The target is the arginine repressor of the Enterobacter cloacae complex, possibly a single domain of it. Its binding site is a surface of strands and flanking loops, where aromatic and aliphatic side chains lie beside a glutamate and accessible backbone groups.

Target sequence: MNPQLRPAPDAARTVSEMVVSVEHNSEFILIHTVAGYGRAVARILDYHQLPEILGVVAGSSIVWVAPRVVKRTALVHKQINYFTQNALIFTKNRLH

The binder is a nanobody that starts as: QVQLVESGGGLVQAGGSLRLSCAASGSTFSAYVAGWYRQAPGKQRELVATILSNGVTRYADSVKGRFTISRDNAKNTVYLQMNSLKPEDTAVYYCRHMGSRGRRLLDYWGQGTQVTVSS

Here is the predicted structure of the unmutated complex.
Amino acid sequence: MNPQLRPAPDAARTVSEMVVSVEHNSEFILIHTVAGYGRAVARILDYHQLPEILGVVAGSSIVWVAPRVVKRTALVHKQINYFTQNALIFTKNRLH
Amino acid sequence: QVQLVESGGGLVQAGGSLRLSCAASGSTFSAYVAGWYRQAPGKQRELVATILSNGVTRYADSVKGRFTISRDNAKNTVYLQMNSLKPEDTAVYYCRHMGSRGRRLLDYWGQGTQVTVSS
Repeated sequence: MNPQLRPAPDAARTVSEMVVSVEHNSEFILIHTVAGYGRAVARILDYHQLPEILGVVAGSSIVWVAPRVVKRTALVHKQINYFTQNALIFTKNRLH
Repeated sequence: QVQLVESGGGLVQAGGSLRLSCAASGSTFSAYVAGWYRQAPGKQRELVATILSNGVTRYADSVKGRFTISRDNAKNTVYLQMNSLKPEDTAVYYCRHMGSRGRRLLDYWGQGTQVTVSS
């Protein structure tokens, strides 16, 4: 199977379209999202089960990411930036 | 204008136990992330334990297996159960609550409570 071939879902978008910024404070990574997309971004992070992430909590426009190892927070910040550039968000087509 | 009020510190013999409490008051602020930090004289403040609002926890290696962080979301209170205490645990313990209101980050610290472990 060609890894560059991807089926085009009906409303696929990259996570980066929903992300305003990705910051860190030496202990946590903070993802600021477009309003209403915080929990969606958090679910996609959880789905990918990134091993350096201990846990994720979200509100409507912010996602808090706890690194497993605090001393690696800057590394995890870079991994999340890469993730947000490459991960897809699927939106359902509304019929009604 | 959230106040964090720590309690439960004191003097204890090595091998003993203490339970710290940290209650948030003044608003309906619910922290996404809460934790305990400590600072011994002449040393930098260090993380002891973290708890997320979904119950996930993280511990410093030096306290893992001896300390347990927990929270009661209904009371806006975070606890640190400290067992098998050692003289090296002697420090001022600070609680910290972090969250957001819209796009504004909220980051509150308590005043600290002294824990002294005698040998």

All structures and outcomes here are computed, with each verdict resting on a model's assessment of the predicted interface rather than on an experiment. Each mutant is compared with the parent sequence, meaning the best design up to that point. Mutations are always in the binder, and both chains are numbered sequentially, without an antibody numbering scheme.

## Mutant 1: Tyr32Trp

Tyr32Trp, in CDR1, is predicted to destabilize the complex. The tyrosine rests against target Val57 and Trp64, whereas the mutant cannot be placed reliably on the target. The larger indole may not fit the space beside these residues, and tyrosine stays.

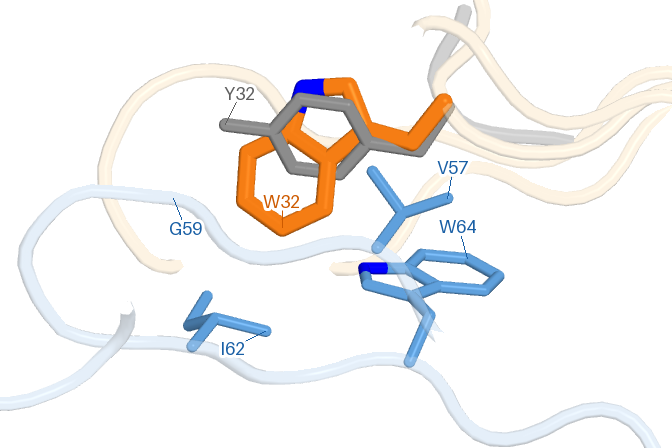
Tyr32Trp near target Val57, Gly59, Ile62 and Trp64, with the old side chain in gray, the new one in orange and target residues in blue. Each close-up shows one of several predicted models, with close polar atoms joined by dashes; the text follows the consensus of the predictions, so the two can differ.

## Mutant 2: Gly102Pro

With Gly102Pro in CDR3, predicted affinity decreases. The glycine only grazes target Ser61, yet the proline version has no dependable binding geometry. Since there is so little contact to lose, the likelier cause is that proline restricts a backbone shape the loop needs.

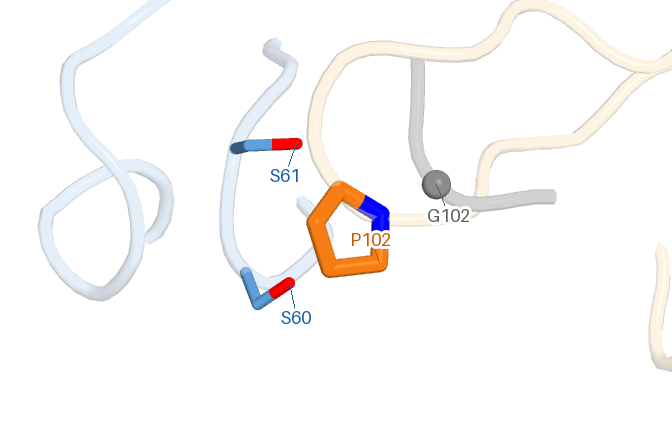
Gly102Pro beside target Ser60 and Ser61.

## Mutant 3: Ser100Gly

Ser100Gly, also in CDR3, is expected to hurt. The serine lies against target Ile62, and without it the binder's position becomes uncertain. Glycine removes the side chain and loosens the backbone, either of which could account for the loss.

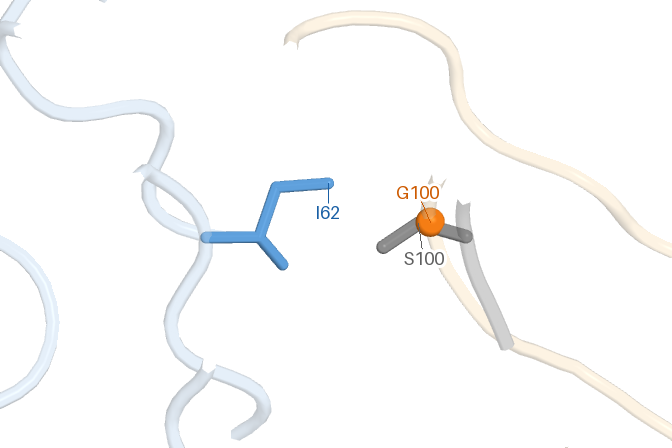
Ser100Gly next to target Ile62.

## Mutant 4: Leu105Val

The CDR3 mutation Leu105Val is predicted to stabilize the complex. Leucine and valine both meet target Leu30 and Trp64, so the contacts alone do not explain the gain. A shorter, beta-branched side chain may settle more easily on this hydrophobic patch. Val105 enters the parent sequence.

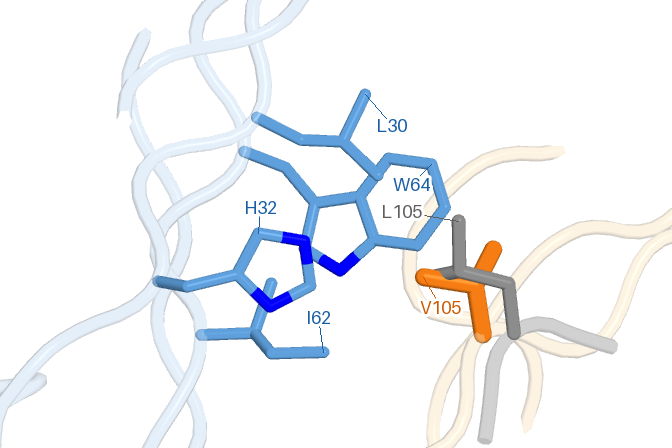
Leu105Val among target Leu30, His32, Ile62 and Trp64.

## Mutant 5: Tyr32His

When CDR1 takes Tyr32His, predicted affinity increases. In the parent sequence, tyrosine spans target Val57, Ala58, Gly59 and Trp64. Histidine keeps Ala58 and Trp64 and adds a hydrogen bond to the Ala58 backbone, while binder Val105 picks up target Ile62. A compact polar ring plausibly suits a spot that offers both an aromatic neighbor and an available backbone group. His32 is carried forward.

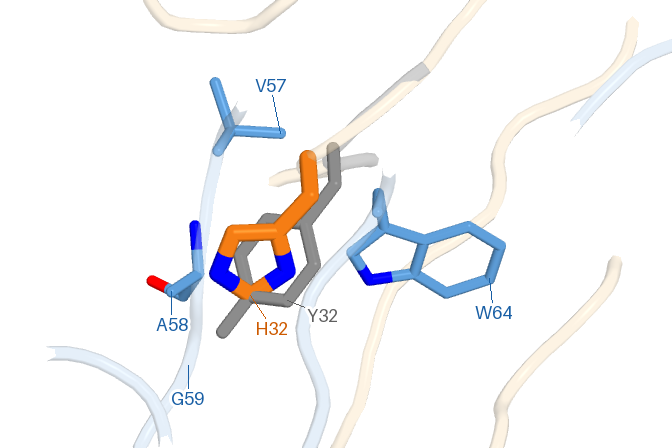
Tyr32His with target Val57, Ala58, Gly59 and Trp64.

## Mutant 6: Met98Phe

Met98Phe, in CDR3, is predicted to make the complex less stable. Both side chains lean on target Phe28 and Trp64, so no change of partners accounts for the result. In this background, flexible methionine may adapt to the two rings more readily than a rigid phenyl group does. The parent sequence keeps Met98.

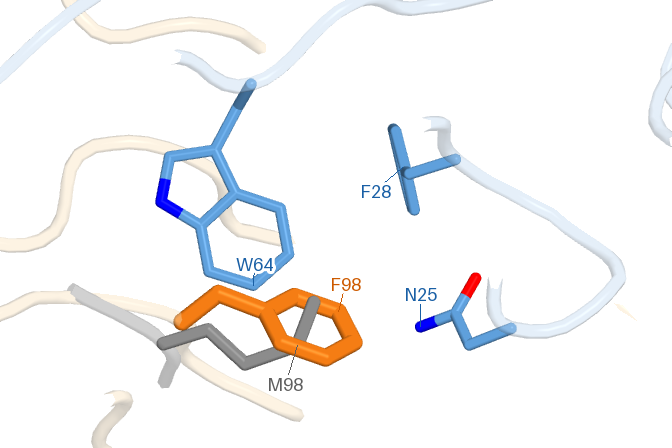
Met98Phe near target Asn25, Phe28 and Trp64.

## Mutant 7: Gly99Ser, Ser100Lys, Gly102Asp

Together, Gly99Ser, Ser100Lys and Gly102Asp are expected to hurt badly. In the parent CDR3, Gly99 brushes target Trp64, Ser100 sits on Ile62, and Gly102 skims Ser60, Ser61 and Ile62. The mutant yields no trustworthy arrangement. Replacing two glycines and adding two charges could disturb the loop's shape or its approach to Ile62, but the effects cannot be separated.

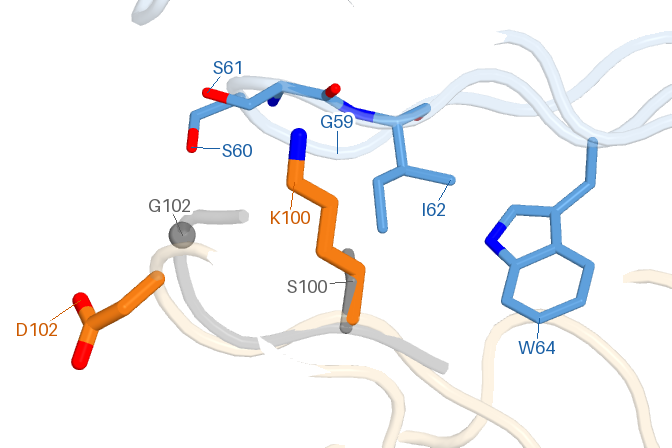
Ser100Lys and Gly102Asp laid onto the parent's pose, with target Gly59, Ser60, Ser61, Ile62 and Trp64.

## Mutant 8: Val33Leu, Asn54Ser, Arg58Asp

With Val33Leu in CDR1 and Asn54Ser and Arg58Asp in CDR2, predicted affinity decreases sharply. In the parent sequence, Val33 touches target Phe28 and Trp64, and Asn54 rests on target Val57 while hydrogen bonding to the backbone of target Val56. Binder Arg58 bonds to the target backbone at Glu27 and Pro67 and lies across Leu54 and Val70.

The mutant cannot be positioned with any certainty. Shorter side chains at 54 and 58 may fail to reach their partners, and aspartate could repel target Glu27, though no single mutation can be blamed.

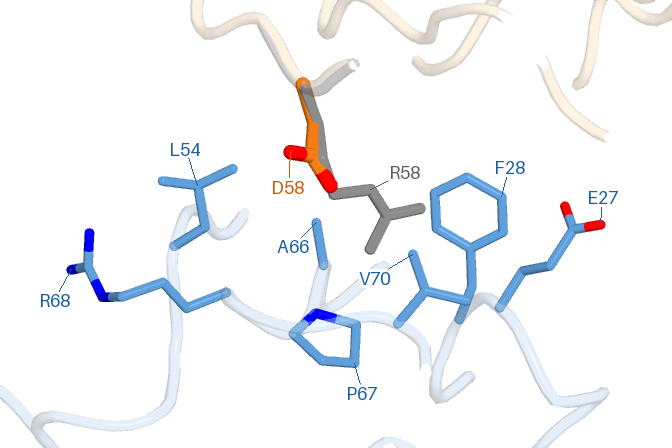
Arg58Asp superimposed on the parent's pose, with target residues including Glu27, Leu54, Pro67 and Val70.

## Mutant 9: His32Glu, Val33Leu, Met98Phe

The combination of His32Glu, Val33Leu and Met98Phe is predicted to destabilize the complex greatly. All three original residues contact target Trp64, with Val33 and Met98 also meeting Phe28 and His32 bonding to the Ala58 backbone. No reliable complex emerges for the mutant. Extra bulk and a negative charge around the target's aromatic pair may be too much together.

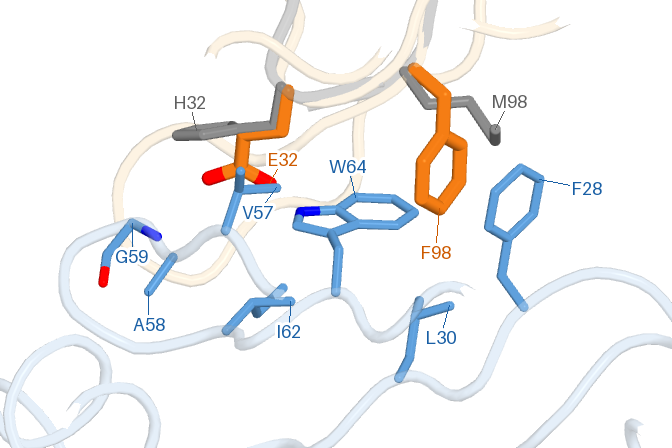
His32Glu and Met98Phe laid onto the parent's pose, near target Phe28, Ala58 and Trp64.

## Mutant 10: Arg58Trp, Met98Phe, Gly99Gln

Arg58Trp, Met98Phe and Gly99Gln, made together, are expected to help. Like the arginine, Trp58 covers target Leu54 and Val70, but it hydrogen bonds to the target backbone at Arg68 instead of Glu27 and Pro67. An indole offers a broad nonpolar face and a hydrogen bond donor, which seems well matched to this patch. Phe98 retains methionine's partners, target Phe28 and Trp64, and Gln99 makes only the same glancing contact with Trp64 as glycine.

The surrounding interface also shifts. Binder Leu47, Ser100 and Arg103 gain contact with target Glu27, Trp64 and Ser61, respectively, while binder Val33 and Thr50 leave Phe28 and Val105 leaves Trp64. Met98Phe is unfavorable alone, so its companions either outweigh it or change its fit. All three mutations join the parent sequence.

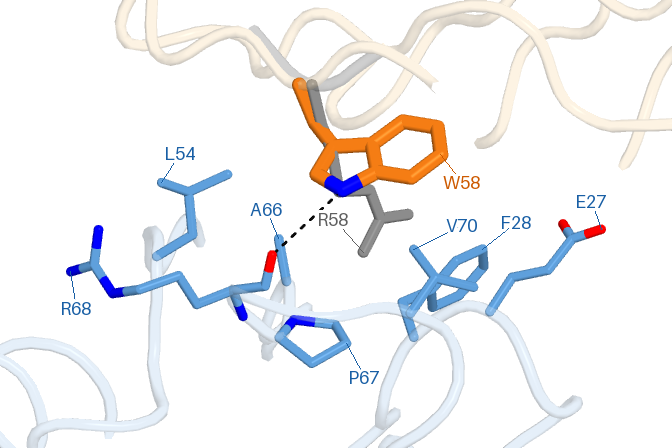
Arg58Trp with target residues including Glu27, Leu54, Pro67, Arg68 and Val70.

## Mutant 11: Ser53Asp

Ser53Asp, in CDR2, lowers predicted affinity. Serine scarcely reaches target Val57, whereas aspartate presses against it. Closer contact need not be favorable: a carboxylate beside a nonpolar side chain probably gives up water without gaining a polar partner. Ser53 is retained.

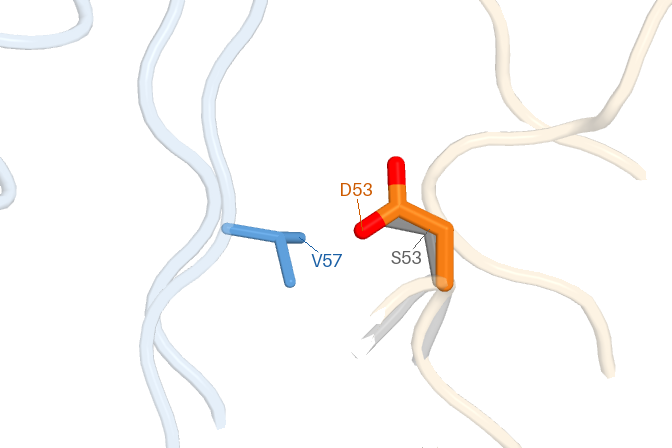
Ser53Asp beside target Val57.

## Mutant 12: Phe98Arg

Phe98Arg is predicted to destabilize the complex severely. The phenylalanine nestles against target Phe28 and Trp64, and with arginine the model finds no convincing placement. Both methionine and phenylalanine can support a well-defined interface here, which suggests that this position needs a nonpolar side chain.

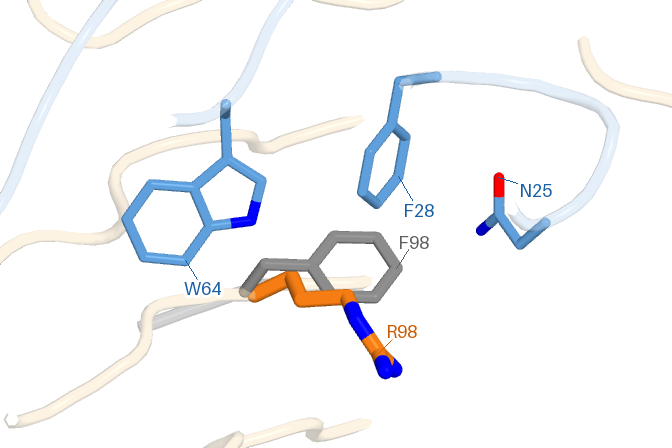
Phe98Arg overlaid on the parent's pose, with target Asn25, Phe28 and Trp64.

## Mutant 13: Trp58Phe, Ser100Ala, Val105Leu

For Trp58Phe, Ser100Ala and Val105Leu combined, predicted affinity falls steeply. The parent sequence sets Trp58 on target Leu54 and Val70, Ser100 on Ile62 and Trp64, and Val105 on Leu30 and Ile62. The mutant's contacts are too uncertain to read. Phenylalanine cannot supply the indole's hydrogen bond to the target Arg68 backbone, alanine drops a hydroxyl, and leucine reverses an earlier gain, so any of them may contribute.

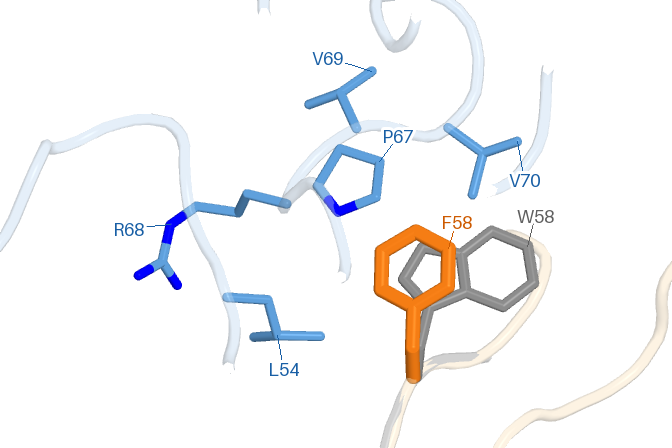
Trp58Phe laid onto the parent's pose, with target Leu54, Pro67, Arg68, Val69 and Val70.

## Mutant 14: Phe98Trp, Gly102Leu, Val105Phe

Phe98Trp, Gly102Leu and Val105Phe enlarge three CDR3 residues and are expected to hurt considerably. Beforehand, Phe98 meets target Phe28 and Trp64, Gly102 passes lightly over Ser60 to Ile62, and Val105 touches Leu30 and Ile62. Afterward, the binder has no well-supported position. Crowding against the target's strands is a reasonable inference, although its source is unresolved.

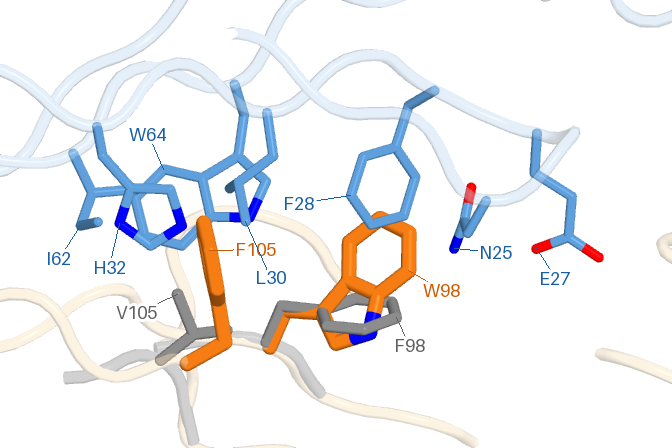
Val105Phe and Phe98Trp superimposed on the parent's pose, near target Phe28, Leu30, Ile62 and Trp64.

## Mutant 15: Trp58Arg

Trp58Arg restores the starting residue and is predicted to destabilize the complex markedly. Arginine still lies on target Leu54 and Val70, and it recovers the backbone bonds to Glu27 and Pro67 in place of that to Arg68. Binder Leu47 loses its contact with target Glu27. This reversal isolates position 58 and shows that tryptophan matters in the background of Phe98 and Gln99, perhaps because a rigid ring covers the nonpolar patch better than a flexible, charged chain.

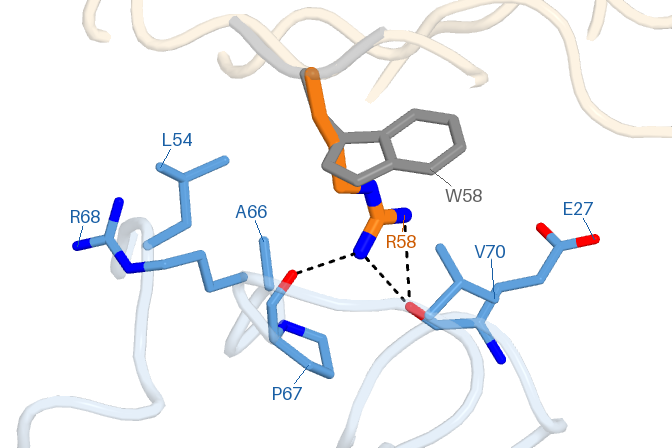
Trp58Arg among target Glu27, Leu54, Ala66, Pro67, Arg68 and Val70.

## Mutant 16: His32Asn

His32Asn leaves predicted affinity essentially unchanged. In the current parent sequence, His32 contacts target Trp64 but no longer shows its bond to Ala58. Asparagine keeps the Trp64 contact, although binder Phe98 loses its own. A ring therefore appears dispensable at position 32 in this background. With no gain from the mutation, histidine stays.

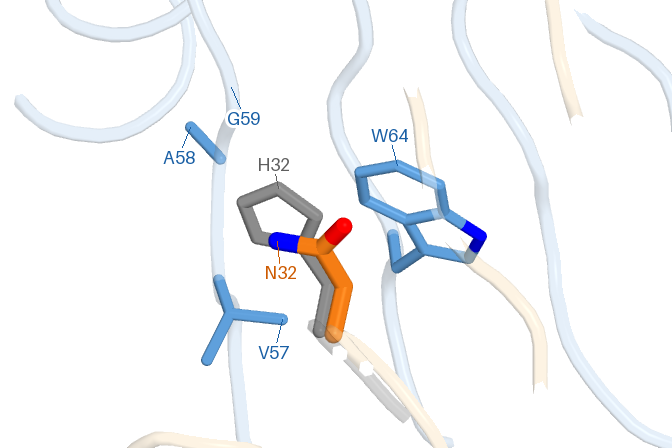
His32Asn near target Val57, Ala58, Gly59 and Trp64.

## Mutant 17: Val33Phe

Val33Phe, in CDR1, brings a large decrease in predicted affinity. Valine sits against target Trp64, while the phenylalanine mutant has no credible bound arrangement. There is probably too little room for a phenyl ring beside the target's indole.

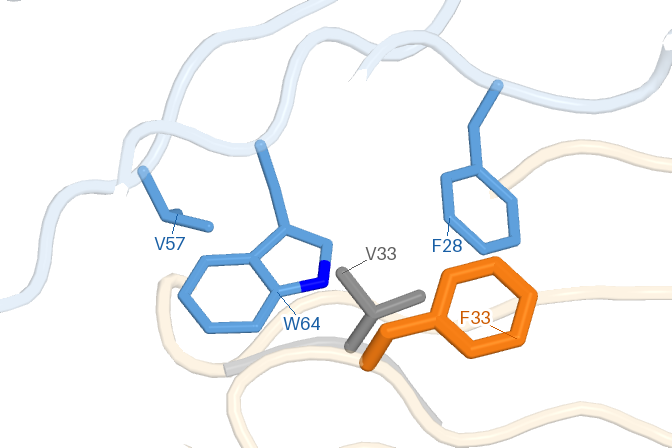
Val33Phe with target Phe28, Val57 and Trp64.

## The resulting design

The overall best is mutant 10: QVQLVESGGGLVQAGGSLRLSCAASGSTFSAHVAGWYRQAPGKQRELVATILSNGVTWYADSVKGRFTISRDNAKNTVYLQMNSLKPEDTAVYYCRHFQSRGRRVLDYWGQGTQVTVSS

It carries Tyr32His, Arg58Trp, Met98Phe, Gly99Gln and Leu105Val. Its interface is modelled with confidence, and the complex is predicted to be far more stable than that of the starting design.

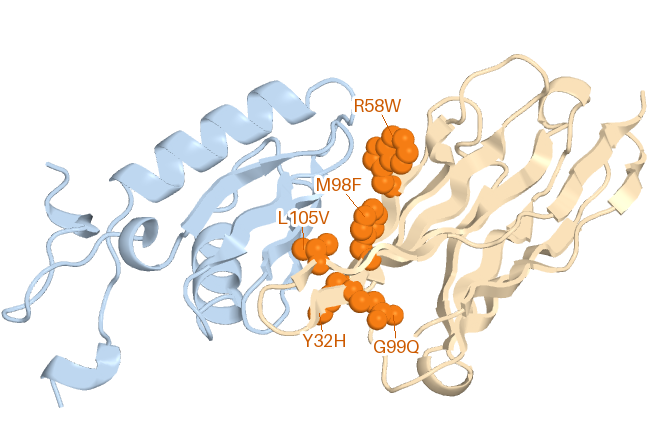
The whole final complex, with the target in pale blue, the binder in pale orange and side chains that differ from the start as orange spheres.

## What this target wants

The predictions favor a binder that covers the hydrophobic strands with side chains of well-matched size. The clearest preference is tryptophan at binder position 58, over target Leu54 and Val70 and bonded to the Arg68 backbone. Around target Phe28 and Trp64, they favor histidine or asparagine at binder position 32, valine at 33, and a nonpolar residue at 98, where phenylalanine has no demonstrated advantage over methionine. Near target Leu30 and Ile62, binder Val105 is preferred to leucine and Ser100 to glycine.

Other modelled contacts appear in both the starting and final designs but are not tested individually. Binder Tyr37 and Arg96 hold target Glu27 through a hydrogen bond and a salt bridge, respectively. In CDR2, Leu52 covers target Gly55, Val57 and Ala66, Asn54 bonds to the backbone of target Val56, and the binder's own Val56 meets target Leu54.

The predictions argue against tryptophan at binder position 32, phenylalanine at 33, aspartate at 53, arginine at 98 and proline at 102. They also disfavor adding bulk or charge at several CDR3 positions at once.